# Fitting a helical minibinder to a Streptomyces ANTAR domain protein

An exposed helix offers a binder little to enclose, and its hydrophobic side chains lie among charged ones that need either water or a polar partner. That is the problem at this largely helical site on an ANTAR domain-containing protein from Streptomyces, here paired with a 94-residue minibinder.

Target sequence: MTGGAREQSAERIAALEAEVEQLQRAVASHAVVDQAIGVVIAVGRLRPEQGWEVLKEISQHTNTKLREVAEYVVQGAHCGWLPDEIHHALVSALSRTDPRSGAGEDSGVGSGRNSGVGPLADPGVGSRGDSRADSH

Starting binder: SAEQEALRRQAKRMEGEAKRLIARAIRLLEELAEKSDGKDAAKLRRLARQVREAGKEIVAIAESGKLPPEFTVEFLGEQIKILRRIVAILEAAQ

In silico complex, binder last:
């Protein structure tokens, strides 16, 4: 009786701890998704609902969980790099967005510079750029 | 559009359900903590605090109105599934 009740109680508390952790993670993943929507809106000059649609499309095309896509997008805004699959899907999704809706950005932004770097990448790469494949 | 309005109504219903589940989970965790001793009671009270804080964020997100209702519905659906599992575990302990 005592041993079984204690084991049942311990298992119950462990299960509750796991579920509360999942709740916290699900809330946190909304924050990163919200941040990623903002990045996409800025890059594509989009309306907020268009930013969400772009992220969803990337997630579907790459069969990547939405949170993971969002993490890549936010990371890319900081470091200028996206995985090739994510970058390609982003460029494609932006190119399909209605230009009249504020999505006038050409999906070709950043083309020819560094194929691992998407339209999000902009910073003064490589100091005065003398690690060159780039010529004007 | 009629579809946008339907989604907004759905999100509002789901927010209400999430609020009820949050409150019930907190109450049940605190009740179980009262019946528990030592470390178990402390763990259960910590979990109640964590659910309370996560619940505040869930409600704030749902009430913000800044995002498309489809996103709000998907988000709340995820939270409700987890909250229902928490409540089911706690109800089985009664």
């Amino acid at each position: 009786m005592t041993g079984g009740a204690r084991e049942q109680s311990a298992e119950r508390i462990a299960a509750l701890e796991a579920e509360v952790e999942q709740l916290q993670r699900a809330v946190a993943s909304h924050a990163v998704v919200d941040q990623a929507i903002g990045v996409v809106i800025a890059v594509g000059r989009l309306r907020p609902e268009q930013g969400w649609e772009v992220l969803k499309e990337i997630s579907q095309h790459t069969n990547t969980k939405l949170r993971e896509v969002a993490e890549y997008v936010v990371q890319g805004a900081h470091c200028g790099w996206l995985p090739d699959e994510i970058h390609h899907a982003l460029v494609s999704a932006l190119s399909r967005t209605d230009p009249r809706s504020g999505a006038g950005e050409d999906s070709g932004v950043g083309s020819g510079r560094n194929s691992g770097v998407g339209p999000l990448a902009d910073p003064g790469v490589g100091s005065r750029g003398d690690s060159r494949a780039d010529s004007h | 559009s009629a579809e946008q309005e339907a989604l907004r109504r759905q999100a509002k219903r789901m927010e209400g359900e999430a609020k009820r589940l949050i409150a019930r989970a907190i109450r049940l965790l605190e009740e179980l903590a009262e019946k528990s001793d030592g470390k178990d009671a402390a763990k259960l009270r910590r979990l109640a605090r964590q659910v309370r804080e996560a619940g505040k964020e869930i409600v704030a997100i749902a009430e913000s109105g800044k995002l498309p209702p489809e996103f709000t519905v998907e988000f709340l659906g995820e939270q409700i599934k987890i909250l229902r599992r928490i409540v089911a575990i706690l109800e089985a302990a009664q």

The binder's second and third helices run along target Ile13, Leu16, Val20, Leu23 and Val27, and the region around their connecting loop meets target His30 and Trp52. All structures and effects come from computation, not from experiment. Each variant is compared with the template, the best design so far. Changed residues belong to the binder, and the partners they touch belong to the target.

## E74Y

Glu74, in helix 3, only grazes Trp52. With tyrosine here the variant ranks better and becomes the template. The ring lies against Trp52 and Leu66, and binder Phe71 now reaches Ile37. An aromatic side chain probably covers this nonpolar patch better than a carboxylate can.

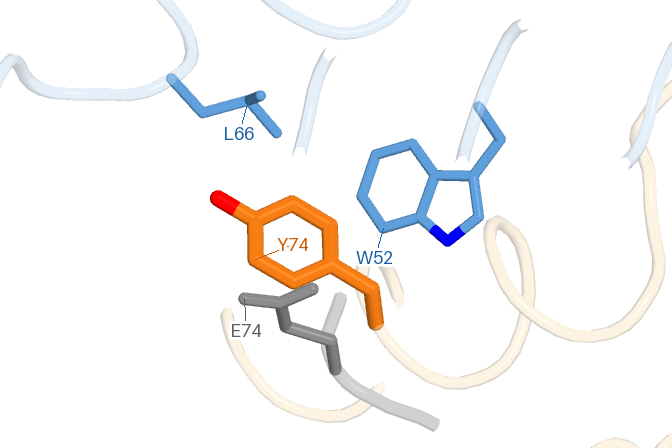
E74Y beside Trp52 and Leu66, with the old side chain gray, the new one orange and target residues blue. These views use one predicted model apiece and draw its polar contacts as dashes; the description keeps to bonds found in a majority of the models.

## A54V

Ala54, in helix 2, touches Leu23. Valine leaves predicted affinity about the same and is not kept. It adds Gln24 and Val27 as partners, and binder Phe75 also meets Val27, but the extra contact brings no evident benefit.

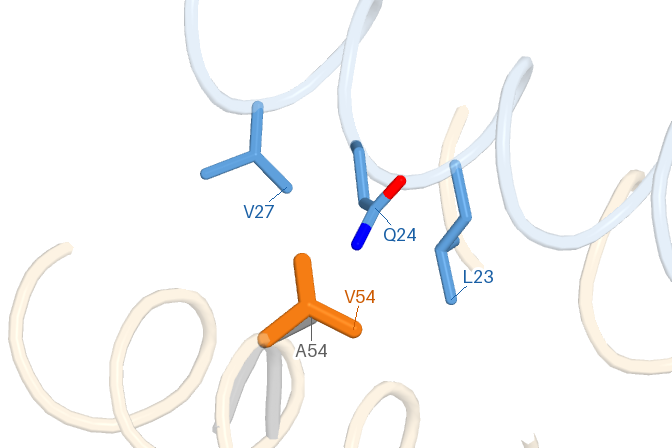
A54V with target Leu23, Gln24 and Val27.

## E70W

Glu70, in helix 3, rests against Trp52 and forms a salt bridge with Lys56, close to the like charge of Glu53. The modelled interface deteriorates with tryptophan. Only the Trp52 contact remains, and binder Pro68 loses Pro48 and Glu49, suggesting that the bulky ring disturbs the adjacent loop.

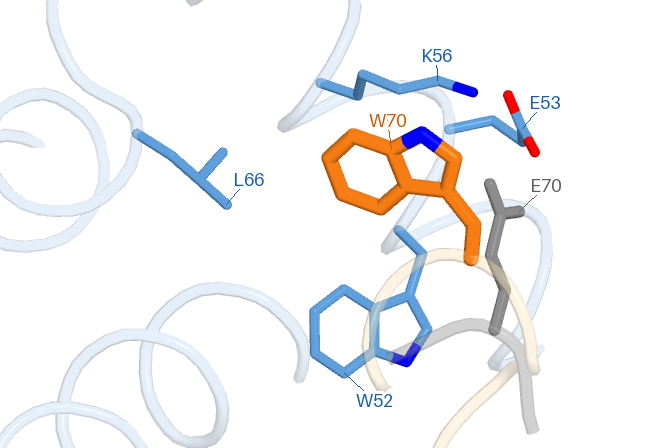
E70W with target Trp52, Glu53, Lys56 and Leu66.

## L32W

From helix 1, Leu32 scarcely reaches Arg12. The tryptophan variant ranks level with the template. Its ring meets Ser9, Ile13 and Leu16, so more coverage at this end is apparently not enough to help.

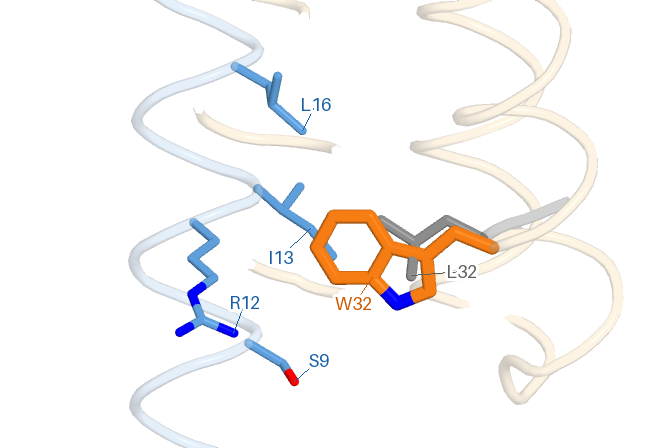
L32W with target Ser9, Arg12, Ile13 and Leu16.

## P68M

Pro68, in the loop, sits against Pro48 and Glu49. Predicted affinity holds steady with methionine. It keeps both partners and adds Ile37 and Trp52, while binder Phe71 gains Asp34 and binder Glu70 loses its salt bridge. Gains and losses may cancel.

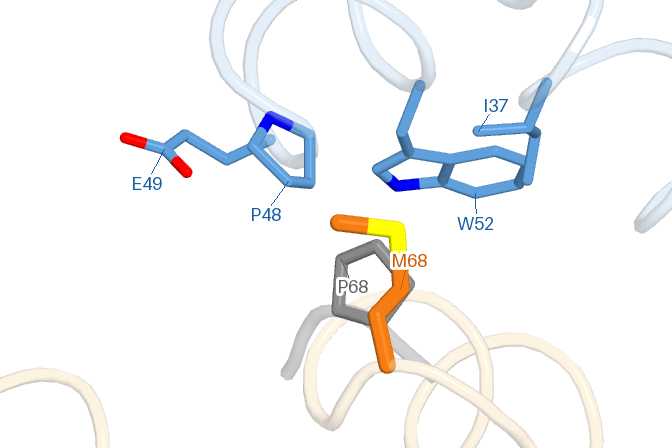
P68M with target Ile37, Pro48, Glu49 and Trp52.

## D40M+Y74V

Asp40, in helix 2, touches Ile13, while Tyr74 covers Trp52 and Leu66. This variant is expected to be a weaker binder. Met40 retains Ile13, but Val74 has no stable partner, and binder Glu70 moves off Trp52. Losing the aromatic ring is the likelier cause, although the changes are not separated.

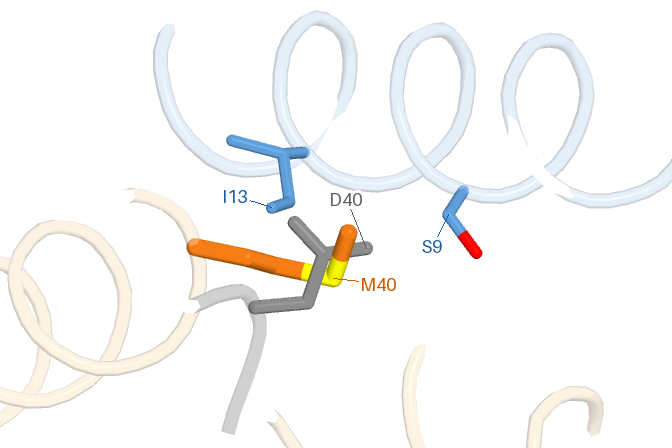
D40M with target Ser9 and Ile13.

## F71Y

Phe71, in helix 3, nestles among His30, Val33, Ile37 and Trp52. Predicted affinity increases with tyrosine, which joins the template. The ring keeps all those neighbors and adds a hydrogen bond to His30, plausibly gaining a polar interaction at no cost in packing.

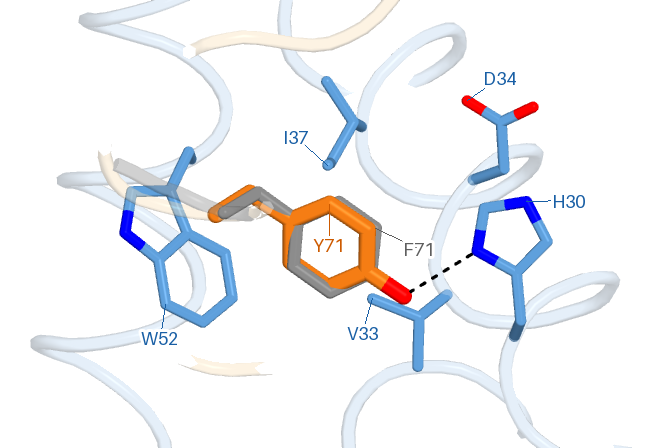
F71Y with target His30, Val33, Asp34, Ile37 and Trp52.

## Y71Q+R85K

Tyr71 holds the contacts just described, and farther along helix 3, Arg85 forms a salt bridge with Glu19. The combination ranks worse. Gln71 keeps Ile37 and Trp52 but gives up His30 and Val33, and Lys85 touches Glu19 without the bridge. Either loss could be responsible, and contacts elsewhere shift too.

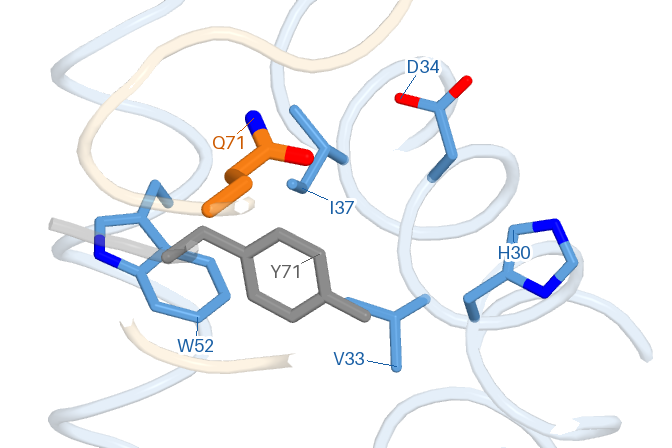
Y71Q with target His30, Val33, Asp34, Ile37 and Trp52.

## K43H

Lys43, in helix 2, leans on Ile13. Histidine makes no real difference to the ranking. It preserves that contact and hydrogen-bonds to Glu17, a bond that may merely replace one with water.

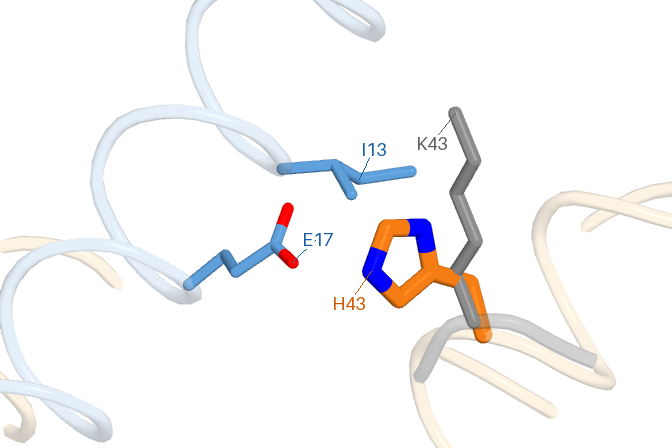
K43H with target Ile13 and Glu17.

## A93M

Ala93 meets Arg12 from the end of helix 3. With methionine, predicted affinity is essentially unchanged. The longer side chain also reaches Leu16, and the backbone of binder Ala92 hydrogen-bonds to Arg12. Contacts so near a chain end may be too mobile to matter.

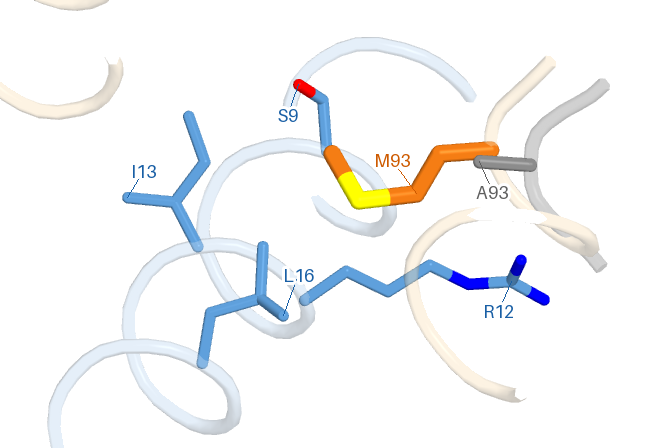
A93M with target Ser9, Arg12, Ile13 and Leu16.

## D40E+Q79W

In this template Asp40 hydrogen-bonds to Ser9 and touches Ile13, while Gln79, in helix 3, contacts Ala26. Predicted affinity is far lower for the pair. Yet Glu40 keeps both interactions, and Trp79 spreads over Ala26, Val27 and His30, with a hydrogen bond to the Ala26 backbone. These contacts do not explain the drop, though crowding by the indole is conceivable.

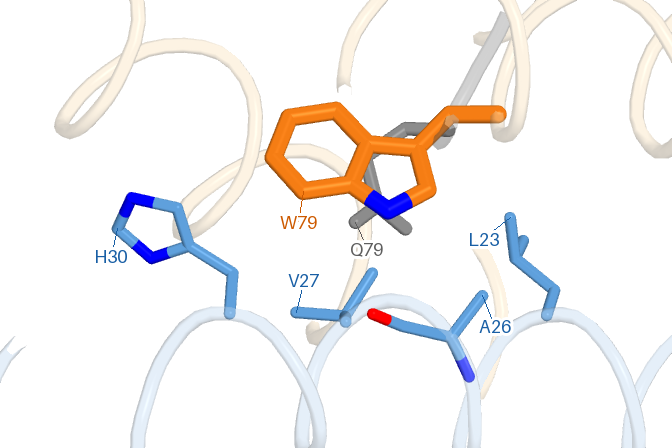
Q79W with target Leu23, Ala26, Val27 and His30.

## A54L

Ala54 still touches only Leu23. The leucine variant ranks alongside the template. Like valine it reaches Gln24 and Val27, while binder Gln50 loses Gln24. The position seems to accept larger aliphatic groups without rewarding them.

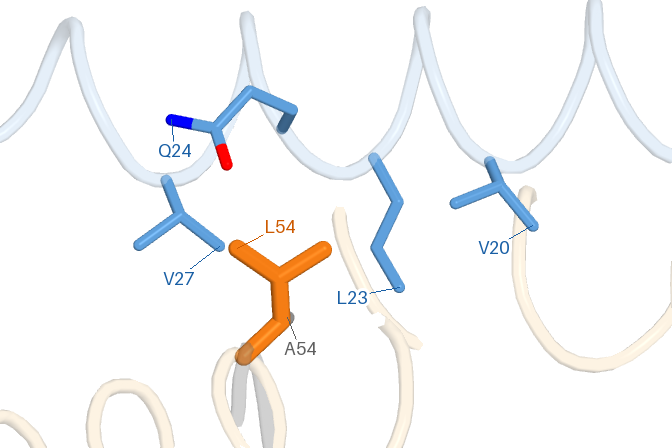
A54L with target Val20, Leu23, Gln24 and Val27.

## Q50Y+I61L

Along helix 2, Gln50 lies against Val20 and Gln24, and Ile61 against His30. When both change, the modelled interface deteriorates. The new residues keep the same partners, so the contacts reveal neither the cause nor which change is responsible.

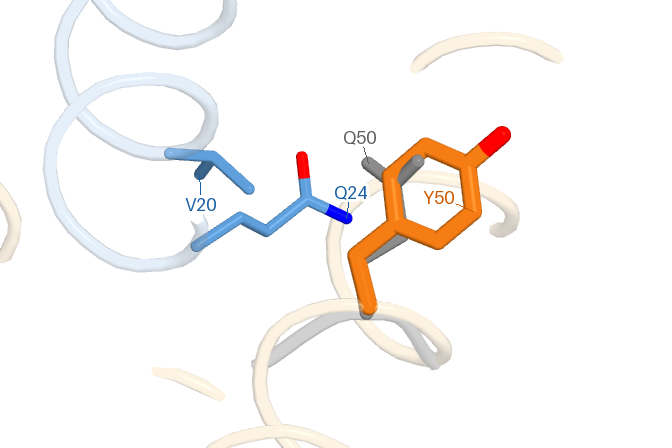
Q50Y with target Val20 and Gln24.

## L67D+E70G

Leu67, in the loop, touches His30, and Glu70 still lies against Trp52, near Glu53 and bridged to Lys56. This variant is expected to be a stronger binder, and both changes enter the template. Asp67 hydrogen-bonds to His30 despite the nearby negative charge of Asp34, while binder Tyr71 loses its own bond to that histidine. Gly70 hardly contacts Trp52, and binder Phe75 gains Val27. The new hydrogen bond, relief of repulsion from Glu53 or added backbone freedom could each contribute.

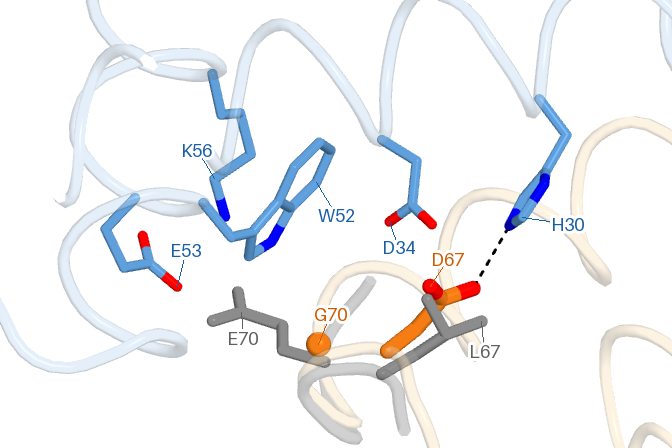
L67D+E70G with target His30, Asp34, Trp52, Glu53 and Lys56.

## D40Y

Asp40 now contacts just Ile13. Tyrosine gives a similar predicted affinity. Its ring extends to Ser9 and Ala10, but this edge of the site is probably too exposed to repay the added coverage.

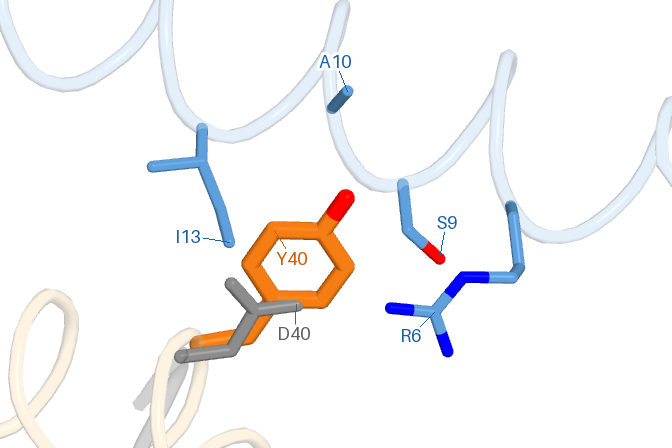
D40Y with target Arg6, Ser9, Ala10 and Ile13.

## L47N

Leu47, in helix 2, spans Leu16, Glu17 and Val20. The ranking hardly moves with asparagine. Only the Val20 contact survives, so the surrounding binder residues may suffice to hold this stretch.

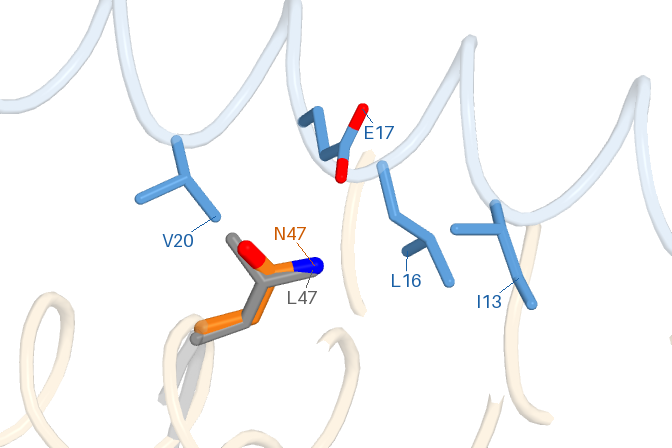
L47N with target Ile13, Leu16, Glu17 and Val20.

## L29F+I61T

Leu29, in helix 1, just brushes Leu16, and Ile61 adjoins His30. The modelled interface is about as good after both changes. Phe29 engages Leu16 and Val20, Thr61 keeps His30, and binder Gln79 regains Ala26. The changes may be individually neutral or may offset each other.

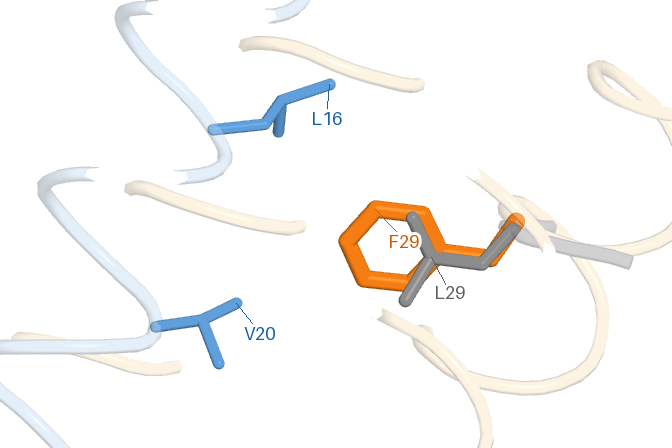
L29F with target Leu16 and Val20.

## L83S

Leu83, in helix 3, rests on Leu23. Predicted affinity stays about level with serine. That contact nearly vanishes and binder Ile82 loses Glu19, which suggests that neither interaction is essential.

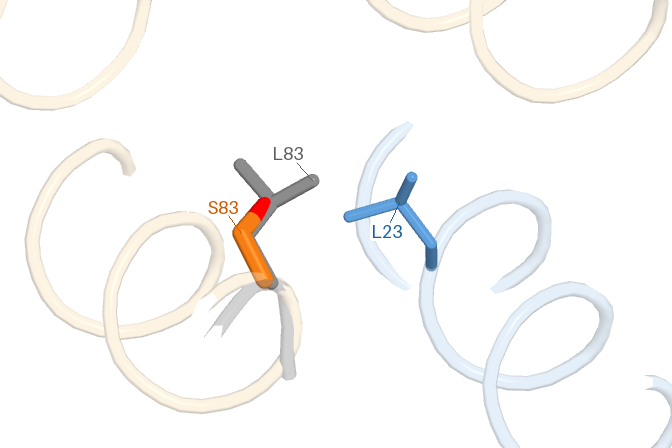
L83S with target Leu23.

## I61V

Ile61, against His30, now changes alone. The valine variant ranks about the same. It retains His30, and binder Gln79 again meets Ala26, so isoleucine's extra carbon appears dispensable.

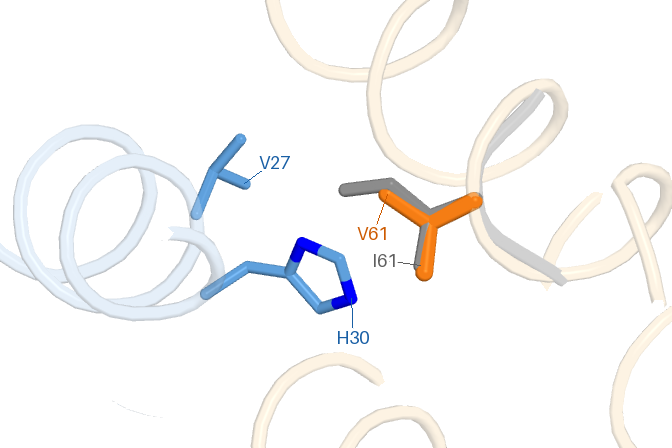
I61V with target Val27 and His30.

## L67D+E70G+F71Y+E74Y and what the target wants

The best design overall carries these changes. It ranks far better than the start, and its interface is predicted with confidence.

Final binder: SAEQEALRRQAKRMEGEAKRLIARAIRLLEELAEKSDGKDAAKLRRLARQVREAGKEIVAIAESGKDPPGYTVYFLGEQIKILRRIVAILEAAQ

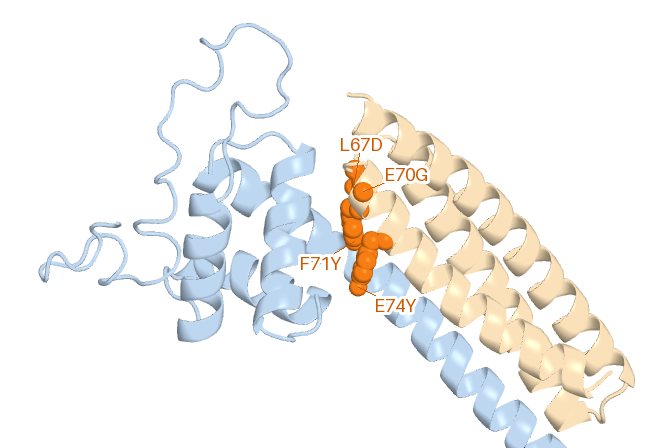
The final complex, with the target pale blue, the binder pale orange and side chains that differ from the start as orange spheres.

The predictions favor aromatic residues early in helix 3: Tyr74 over target Trp52 and Leu66, and Tyr71 among target His30, Val33, Ile37 and Trp52. Each is supported by a single change. They also favor Asp67, a hydrogen-bond partner for target His30, together with the minimal Gly70, though these are tested only as a pair.

Along the target's helix, the model retains aliphatic binder residues such as Val51, Ile82, Ile86 and Ile89, flanked by salt bridges from Arg46 to target Glu17 and from Arg85 to target Glu19. Extra bulk at binder positions 32, 40, 54 or 93 brings no predicted gain, and a smaller polar residue is tolerated at either 47 or 83.

The predictions argue against tryptophan at position 70, against combinations that remove the ring at 71 or 74, against Q50Y+I61L, and most strongly against D40E+Q79W. They reward a well-matched fit around target His30 and Trp52 more than added contact in general.